# Nanobody design against a Streptomyces carrier domain-containing protein

The target is a carrier domain-containing protein from Streptomyces.

Target sequence: MSVTQQSVFGFMRDQLKKTFQIPDDQIEPTTTFGELELDSLALAELAVLLGEELGVTVTEDGITAETTLAEFAGEVEALVAPARAAQ

Starting nanobody, numbered sequentially along its chain: QLQLVETGGGLVKPGGSLRLSCVVSGFTDSDYVDAWVRQAPGKELEWVSSISEKFNIIYYEDSVKGRFTISTDNAKNTLYLQMSSLKPEDTAVYYCARVLIGLGGRIYWGQGTQVTVSS

Every structure and outcome here is a computer prediction, untested by experiment.

## CDR3 and the target helix

Q: The starting nanobody is our template, the best design so far. Its CDR3 residue I101 rests against target helix residues E75 and A78. Judge the I101→F variant: does binding drop?

A: No, predicted binding holds steady, and the template stays. F101 keeps those contacts and reaches target G74 and A85, while binder V99 meets target P82. Covering more surface apparently isn't enough.

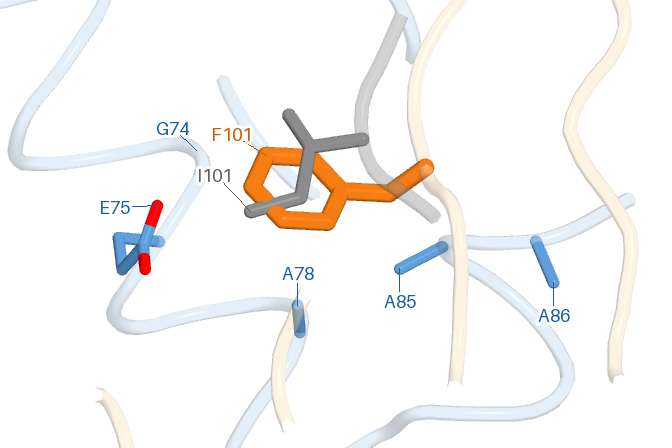
I101→F, with the old side chain gray, the new one orange, and target G74, E75, A78, A85 and A86 blue. These views use one predicted model apiece and draw its polar contacts as dashes; the text goes by what most predictions agree on, which may be fewer bonds.

Q: What happens if we go with I101→K, putting a positive charge where isoleucine meets target E75 and A78?

A: Very little; predicted binding is roughly unchanged, so the template stands. K101 touches both residues and forms a salt bridge with target E75. The cost of drawing the charges out of water may cancel their attraction.

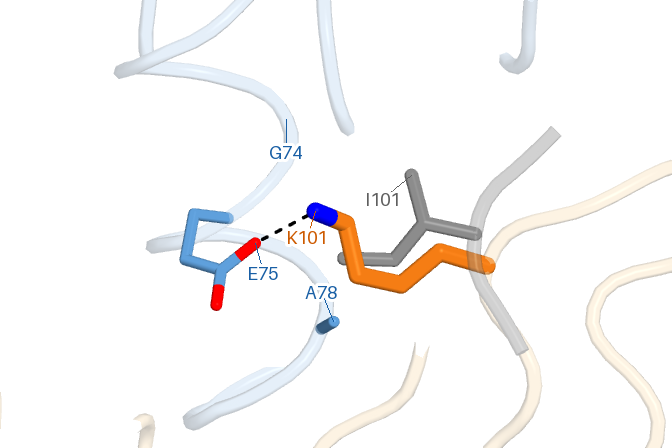
I101→K beside target G74, E75 and A78.

## CDR2 and its partners in CDR3

Q: In CDR2, binder N56 only grazes target T57, V58, T59 and G62. Does N56→Y help or hurt?

A: Neither, by prediction, and we keep the template. Y56 merely brushes target T57 and T59, and binder Y59 loses target V80. The ring seems to find nowhere to settle.

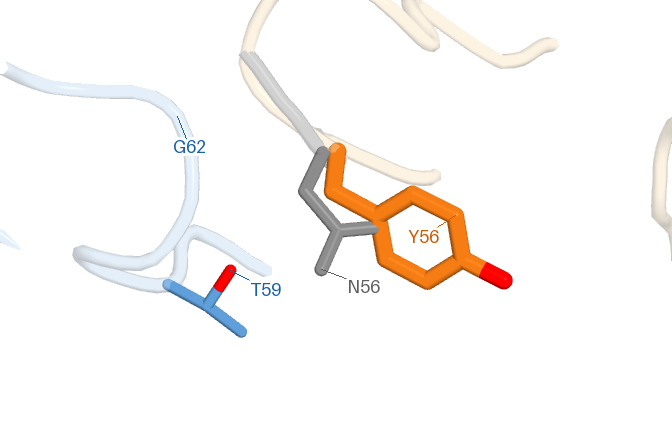
N56→Y near target T59 and G62.

Q: Binder S50 touches target L79 and hydrogen-bonds to its backbone, while binder F55 lies against target T67, E71, F72 and E75. May I ask whether making S50→F and F55→N together is bad news?

A: Yes, very bad news for predicted binding, and both are discarded. The nanobody can no longer be placed reliably. One replacement swaps a hydrogen-bonding hydroxyl for bulk and the other removes a nonpolar ring, so either or both could be responsible.

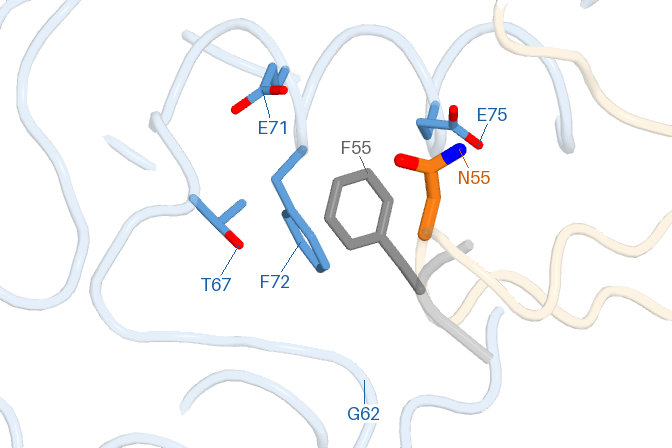
F55→N, laid onto the earlier design's pose, with target G62, T67, E71, F72 and E75.

Q: Binder K54, in CDR2, forms a salt bridge with target E71. Would K54→I help or hurt the interaction?

A: Hurt, according to the prediction, so K54 stays. The binding position becomes uncertain. Isoleucine cannot pair with glutamate, which suggests that positive charge matters beside this acidic stretch of helix.

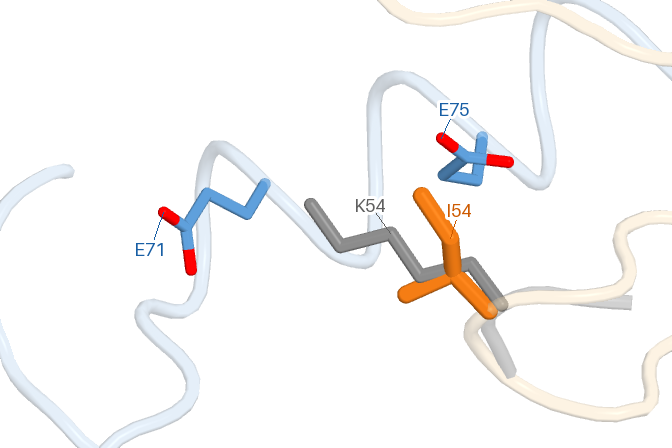
K54→I beside target E71 and E75.

Q: Binder N56 skims the target loop around T57, and binder I101 touches target E75 and A78. Does combining N56→K with I101→P reduce affinity?

A: No, it raises predicted affinity, and both enter the template. K56 finds no stable partner, while P101 sits against target G74 and E75. Binder V33, F55 and Y59 gain contacts with target E75, G62 and V56, respectively. Proline may stiffen CDR3 in a useful shape, though this round alone cannot divide the credit.

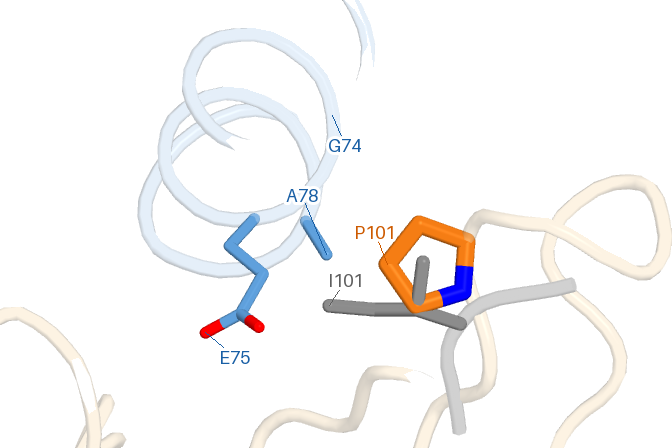
I101→P beside target G74, E75 and A78.

Q: Binder S52, in CDR2, hydrogen-bonds to target E75. Judge the S52→W variant: does binding drop?

A: Yes, predicted binding drops sharply, and S52 is retained. No dependable arrangement of the complex emerges. Tryptophan is probably too large for the space where serine reaches the glutamate.

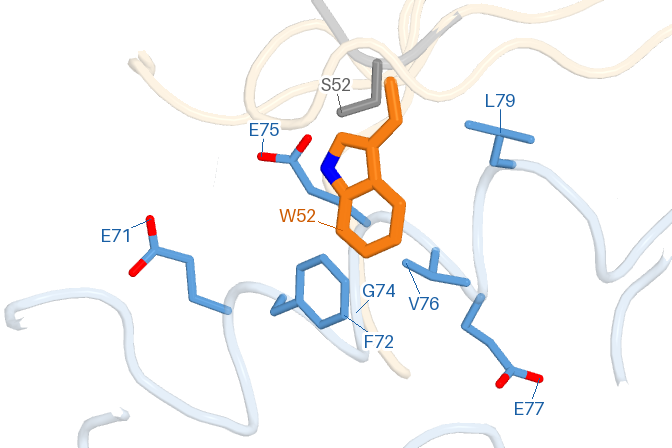
S52→W, laid onto the earlier design's pose, among target helix residues including E71, F72, E75 and L79.

Q: Binder F55 now touches target G62, I63, T67, E71, F72 and E75, and binder P101 meets target G74 and E75. What happens with F55→M plus P101→T?

A: Predicted binding gets much weaker, and neither is kept. M55 loses target G62 and I63, T101 only skims the helix, and the salt bridge from binder K54 to target E71 disappears. Losing the flat ring, the rigid proline or both may loosen the fit.

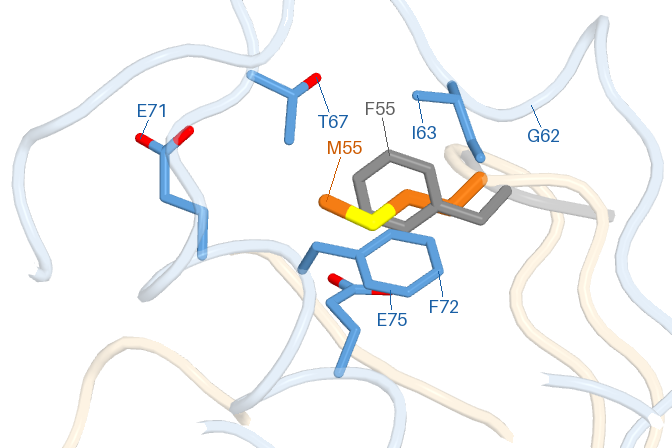
F55→M with target G62, I63, T67, E71, F72 and E75.

Q: Binder G102, in CDR3, has no lasting contact with the target. Does G102→D help or hurt?

A: It hurts predicted binding, so glycine stays. D102 has no partner either, but binder P101 trades target E75 for A78, and binder F55 loses target G62. Perhaps the loop needs glycine's backbone freedom, or the acidic target disfavors more negative charge.

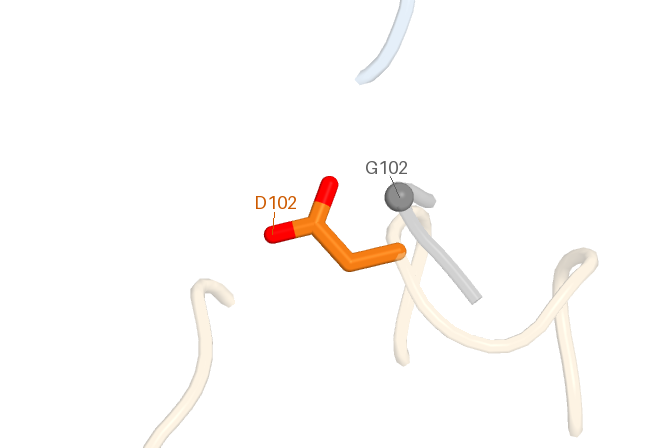
G102→D, with no target residue close enough to draw.

Q: Binder F55 spans the target from loop residues G62 and I63 to helix residues E71, F72 and E75. Is F55→E bad news, if I may ask?

A: Yes, predicted binding is far worse, and F55 remains. The nanobody has no trustworthy placement. Glutamate removes the ring and would put a negative charge beside the target's own glutamates, both likely penalties.

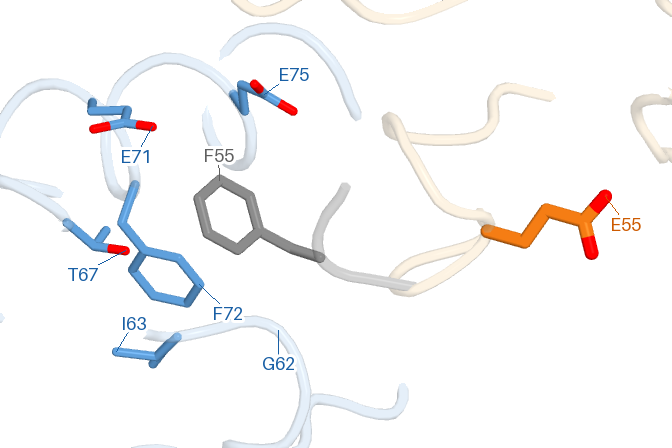
F55→E, laid onto the earlier design's pose, with target G62, I63, T67, E71, F72 and E75.

## Around target A78, L79 and the adjoining loop

Q: In CDR1, binder V33 lies against target E75, A78 and L79. Would V33→F help or hurt the interaction?

A: Hurt, as modelled, so we keep valine. F33 holds target A78 and L79 but exchanges E75 for P82. Binder V99 loses target A78 and binder F55 loses target G62, although some contacts form elsewhere. The larger ring may nudge its neighbors out of place.

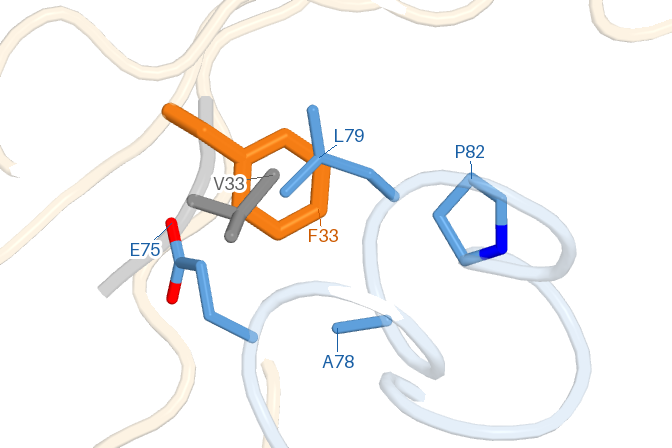
V33→F beside target E75, A78, L79 and P82.

Q: Binder I51, in CDR2, makes only glancing contact with target L79. Does I51→Y reduce affinity?

A: Yes, it reduces predicted affinity and is set aside. Y51 touches target L79 just as lightly, while binder F55 and P101 lose target G62 and G74, respectively. The effect may be indirect, with tyrosine disturbing the support beneath CDR2.

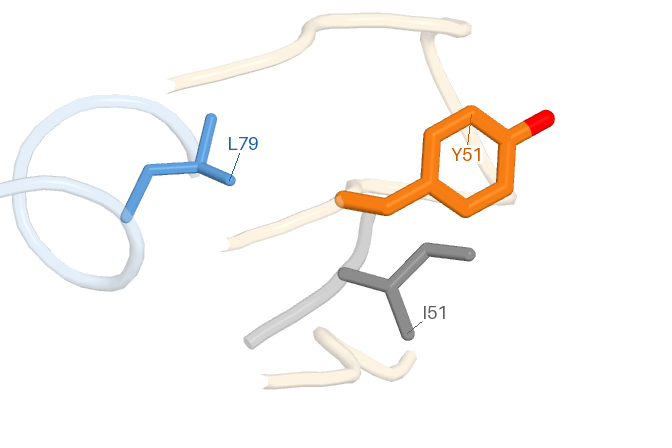
I51→Y near target L79.

Q: Binder K56 has no consistent target partner in this template. Judge the K56→G variant: does binding drop?

A: Yes, predicted binding falls steeply, and K56 stays. G56 brushes target T57 and T59, and binder P101 gains target A78, which hardly explains the loss. Glycine might make CDR2 too flexible right beside F55.

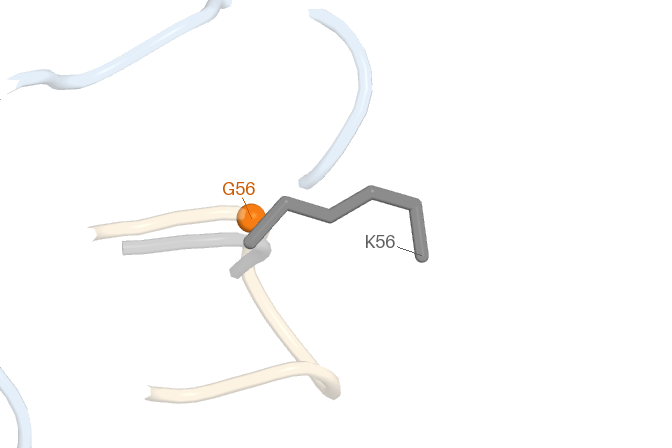
K56→G, with no target residue near enough to show.

Q: In CDR3, binder V99 rests on target A78. What happens if we go with V99→I?

A: Predicted binding improves, and I99 joins the template. It touches target A78 only lightly here, so the contacts don't account for the gain. The extra carbon might fill space within the nanobody and steady the loop.

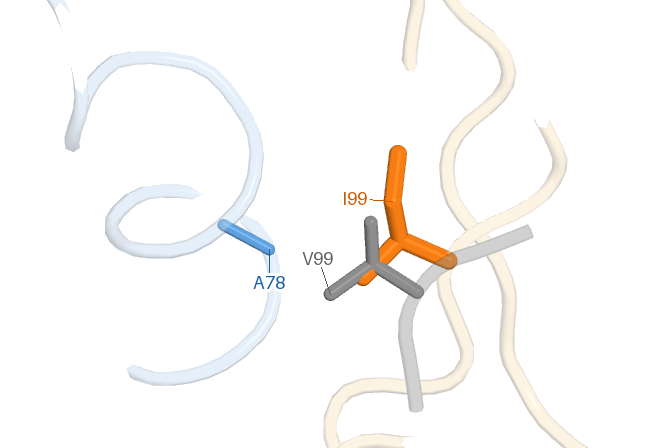
V99→I near target A78.

## CDR1 and CDR2 near the target's glutamates

Q: Binder S30, in CDR1, makes no sustained target contact. Does S30→T help or hurt?

A: Neither, in the prediction, and the template is unchanged. T30 doesn't engage the target either, so its added methyl group probably has little to affect.

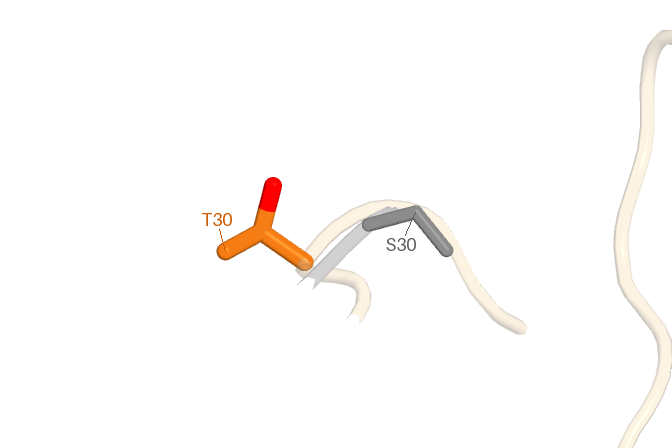
S30→T, with no target residue within drawing range.

Q: Binder E53, in CDR2, also lacks a regular target partner. Would you say E53→S is bad news for binding?

A: Yes, the predicted loss is large, and E53 stays. S53 grazes target E75 and backbone hydrogen bonds appear elsewhere, but binder V33 and K56 lose contact with target E75 and D61, respectively. These mixed changes don't explain so large a drop; E53 may help shape its own loop.

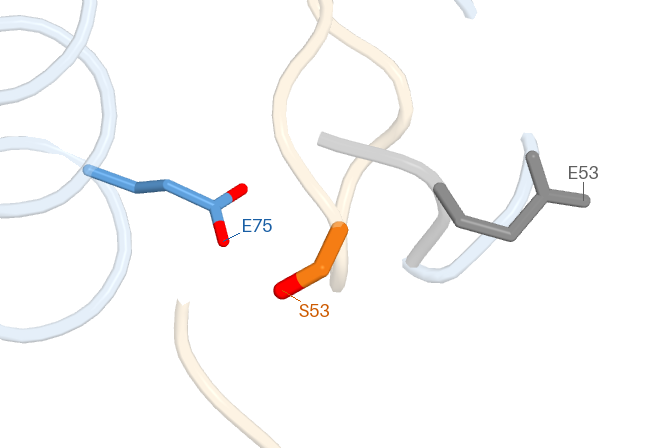
E53→S near target E75.

Q: Binder D31, in CDR1, sits close to target E71 and E75, which share its negative charge. Would D31→S help or hurt the interaction?

A: Help, by prediction, and S31 enters the template. It hydrogen-bonds to target E75, and binder K54 gains a salt bridge to that same glutamate, although binder S52 fits less closely against it. Exchanging repulsion for a small hydrogen-bond donor probably suits this acidic patch.

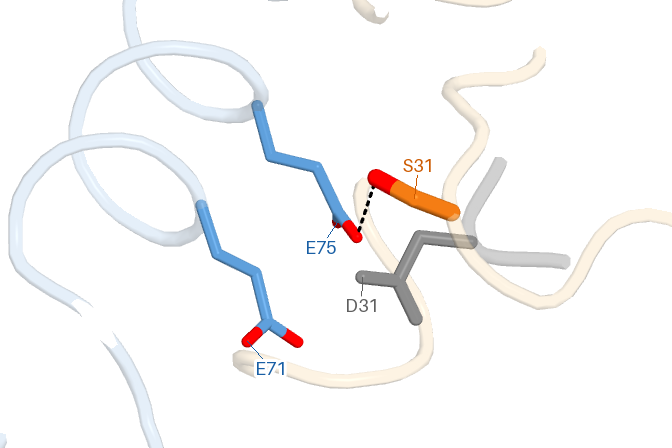
D31→S beside target E71 and E75.

## Target D61 and G74

Q: In the current template, binder K56 leans against target loop residue D61. Does K56→N reduce affinity?

A: No, it leaves predicted affinity about as it is, and the template keeps K56. N56 maintains the contact and hydrogen-bonds to target D61, so a positive charge seems unnecessary here.

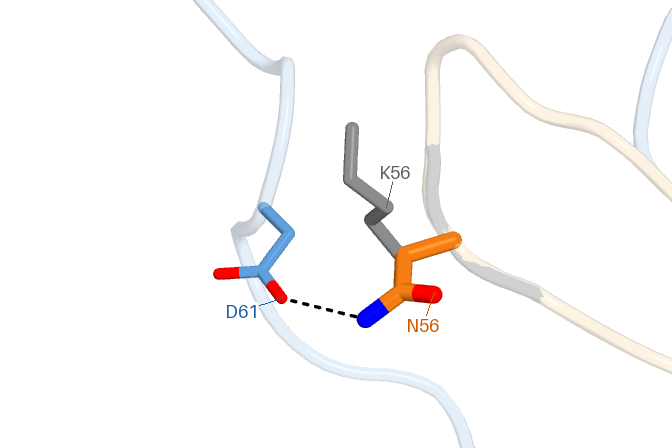
K56→N beside target D61.

Q: Binder K56 touches target D61, and binder P101 touches target G74 and E75. Judge the variant with both K56→N and P101→I: does binding drop?

A: Yes, predicted binding drops, and the template stands. N56 again hydrogen-bonds to target D61, and I101 keeps proline's partners, but binder S50 and I99 lose their close fit against target L79 and A78, respectively. Since K56→N alone made little difference, the loss points to P101→I. Proline's value probably lies in how it shapes CDR3.

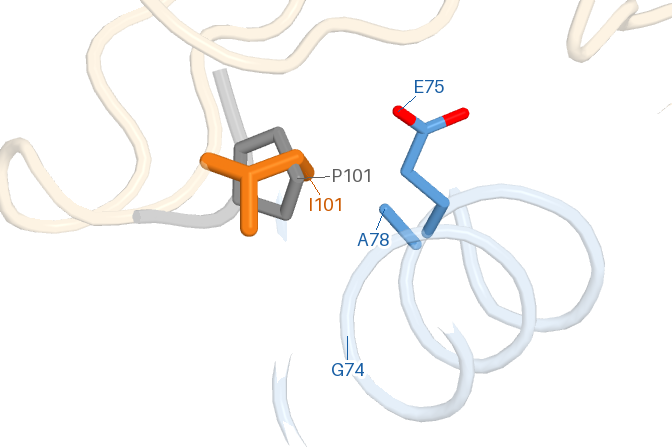
P101→I beside target G74, E75 and A78.

## The whole interface

The best design overall carries D31→S, N56→K, V99→I and I101→P, and is predicted to bind far better than the starting nanobody.

Final sequence: QLQLVETGGGLVKPGGSLRLSCVVSGFTDSSYVDAWVRQAPGKELEWVSSISEKFKIIYYEDSVKGRFTISTDNAKNTLYLQMSSLKPEDTAVYYCARILPGLGGRIYWGQGTQVTVSS

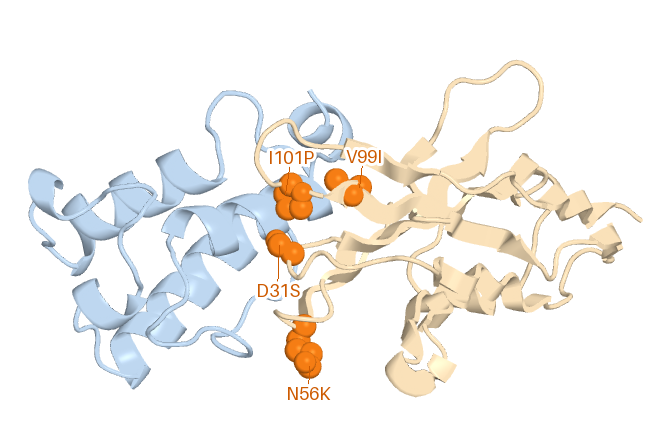
The final complex, with the target pale blue, the binder pale orange, and side chains that differ from the start as orange spheres.

At the target's acidic E71 and E75, the predictions favor a positive side chain at binder position 54 and small hydrogen-bond donors at 31 and 52. Where the target's loop meets its helix, they favor the aromatic binder F55: every variant lacking it fares far worse, though only F55→E tests that position alone.

Along target A78 and L79, they favor modest nonpolar side chains, binder V33 and I99, with binder S50 reaching the target backbone. Binder I57 and Y59 cover target V56 and L79, while binder W47 and I107 meet target P82 and A86, respectively, although no round varies these positions.

The predictions also favor residues that appear to shape the binder's loops: I51, E53, P101 and G102. Binder position 56 accepts lysine, asparagine or tyrosine in the templates tried, but does poorly with glycine. The other things to avoid are large rings at binder positions 33, 51 and 52, and negative charge at 31, 55 and 102.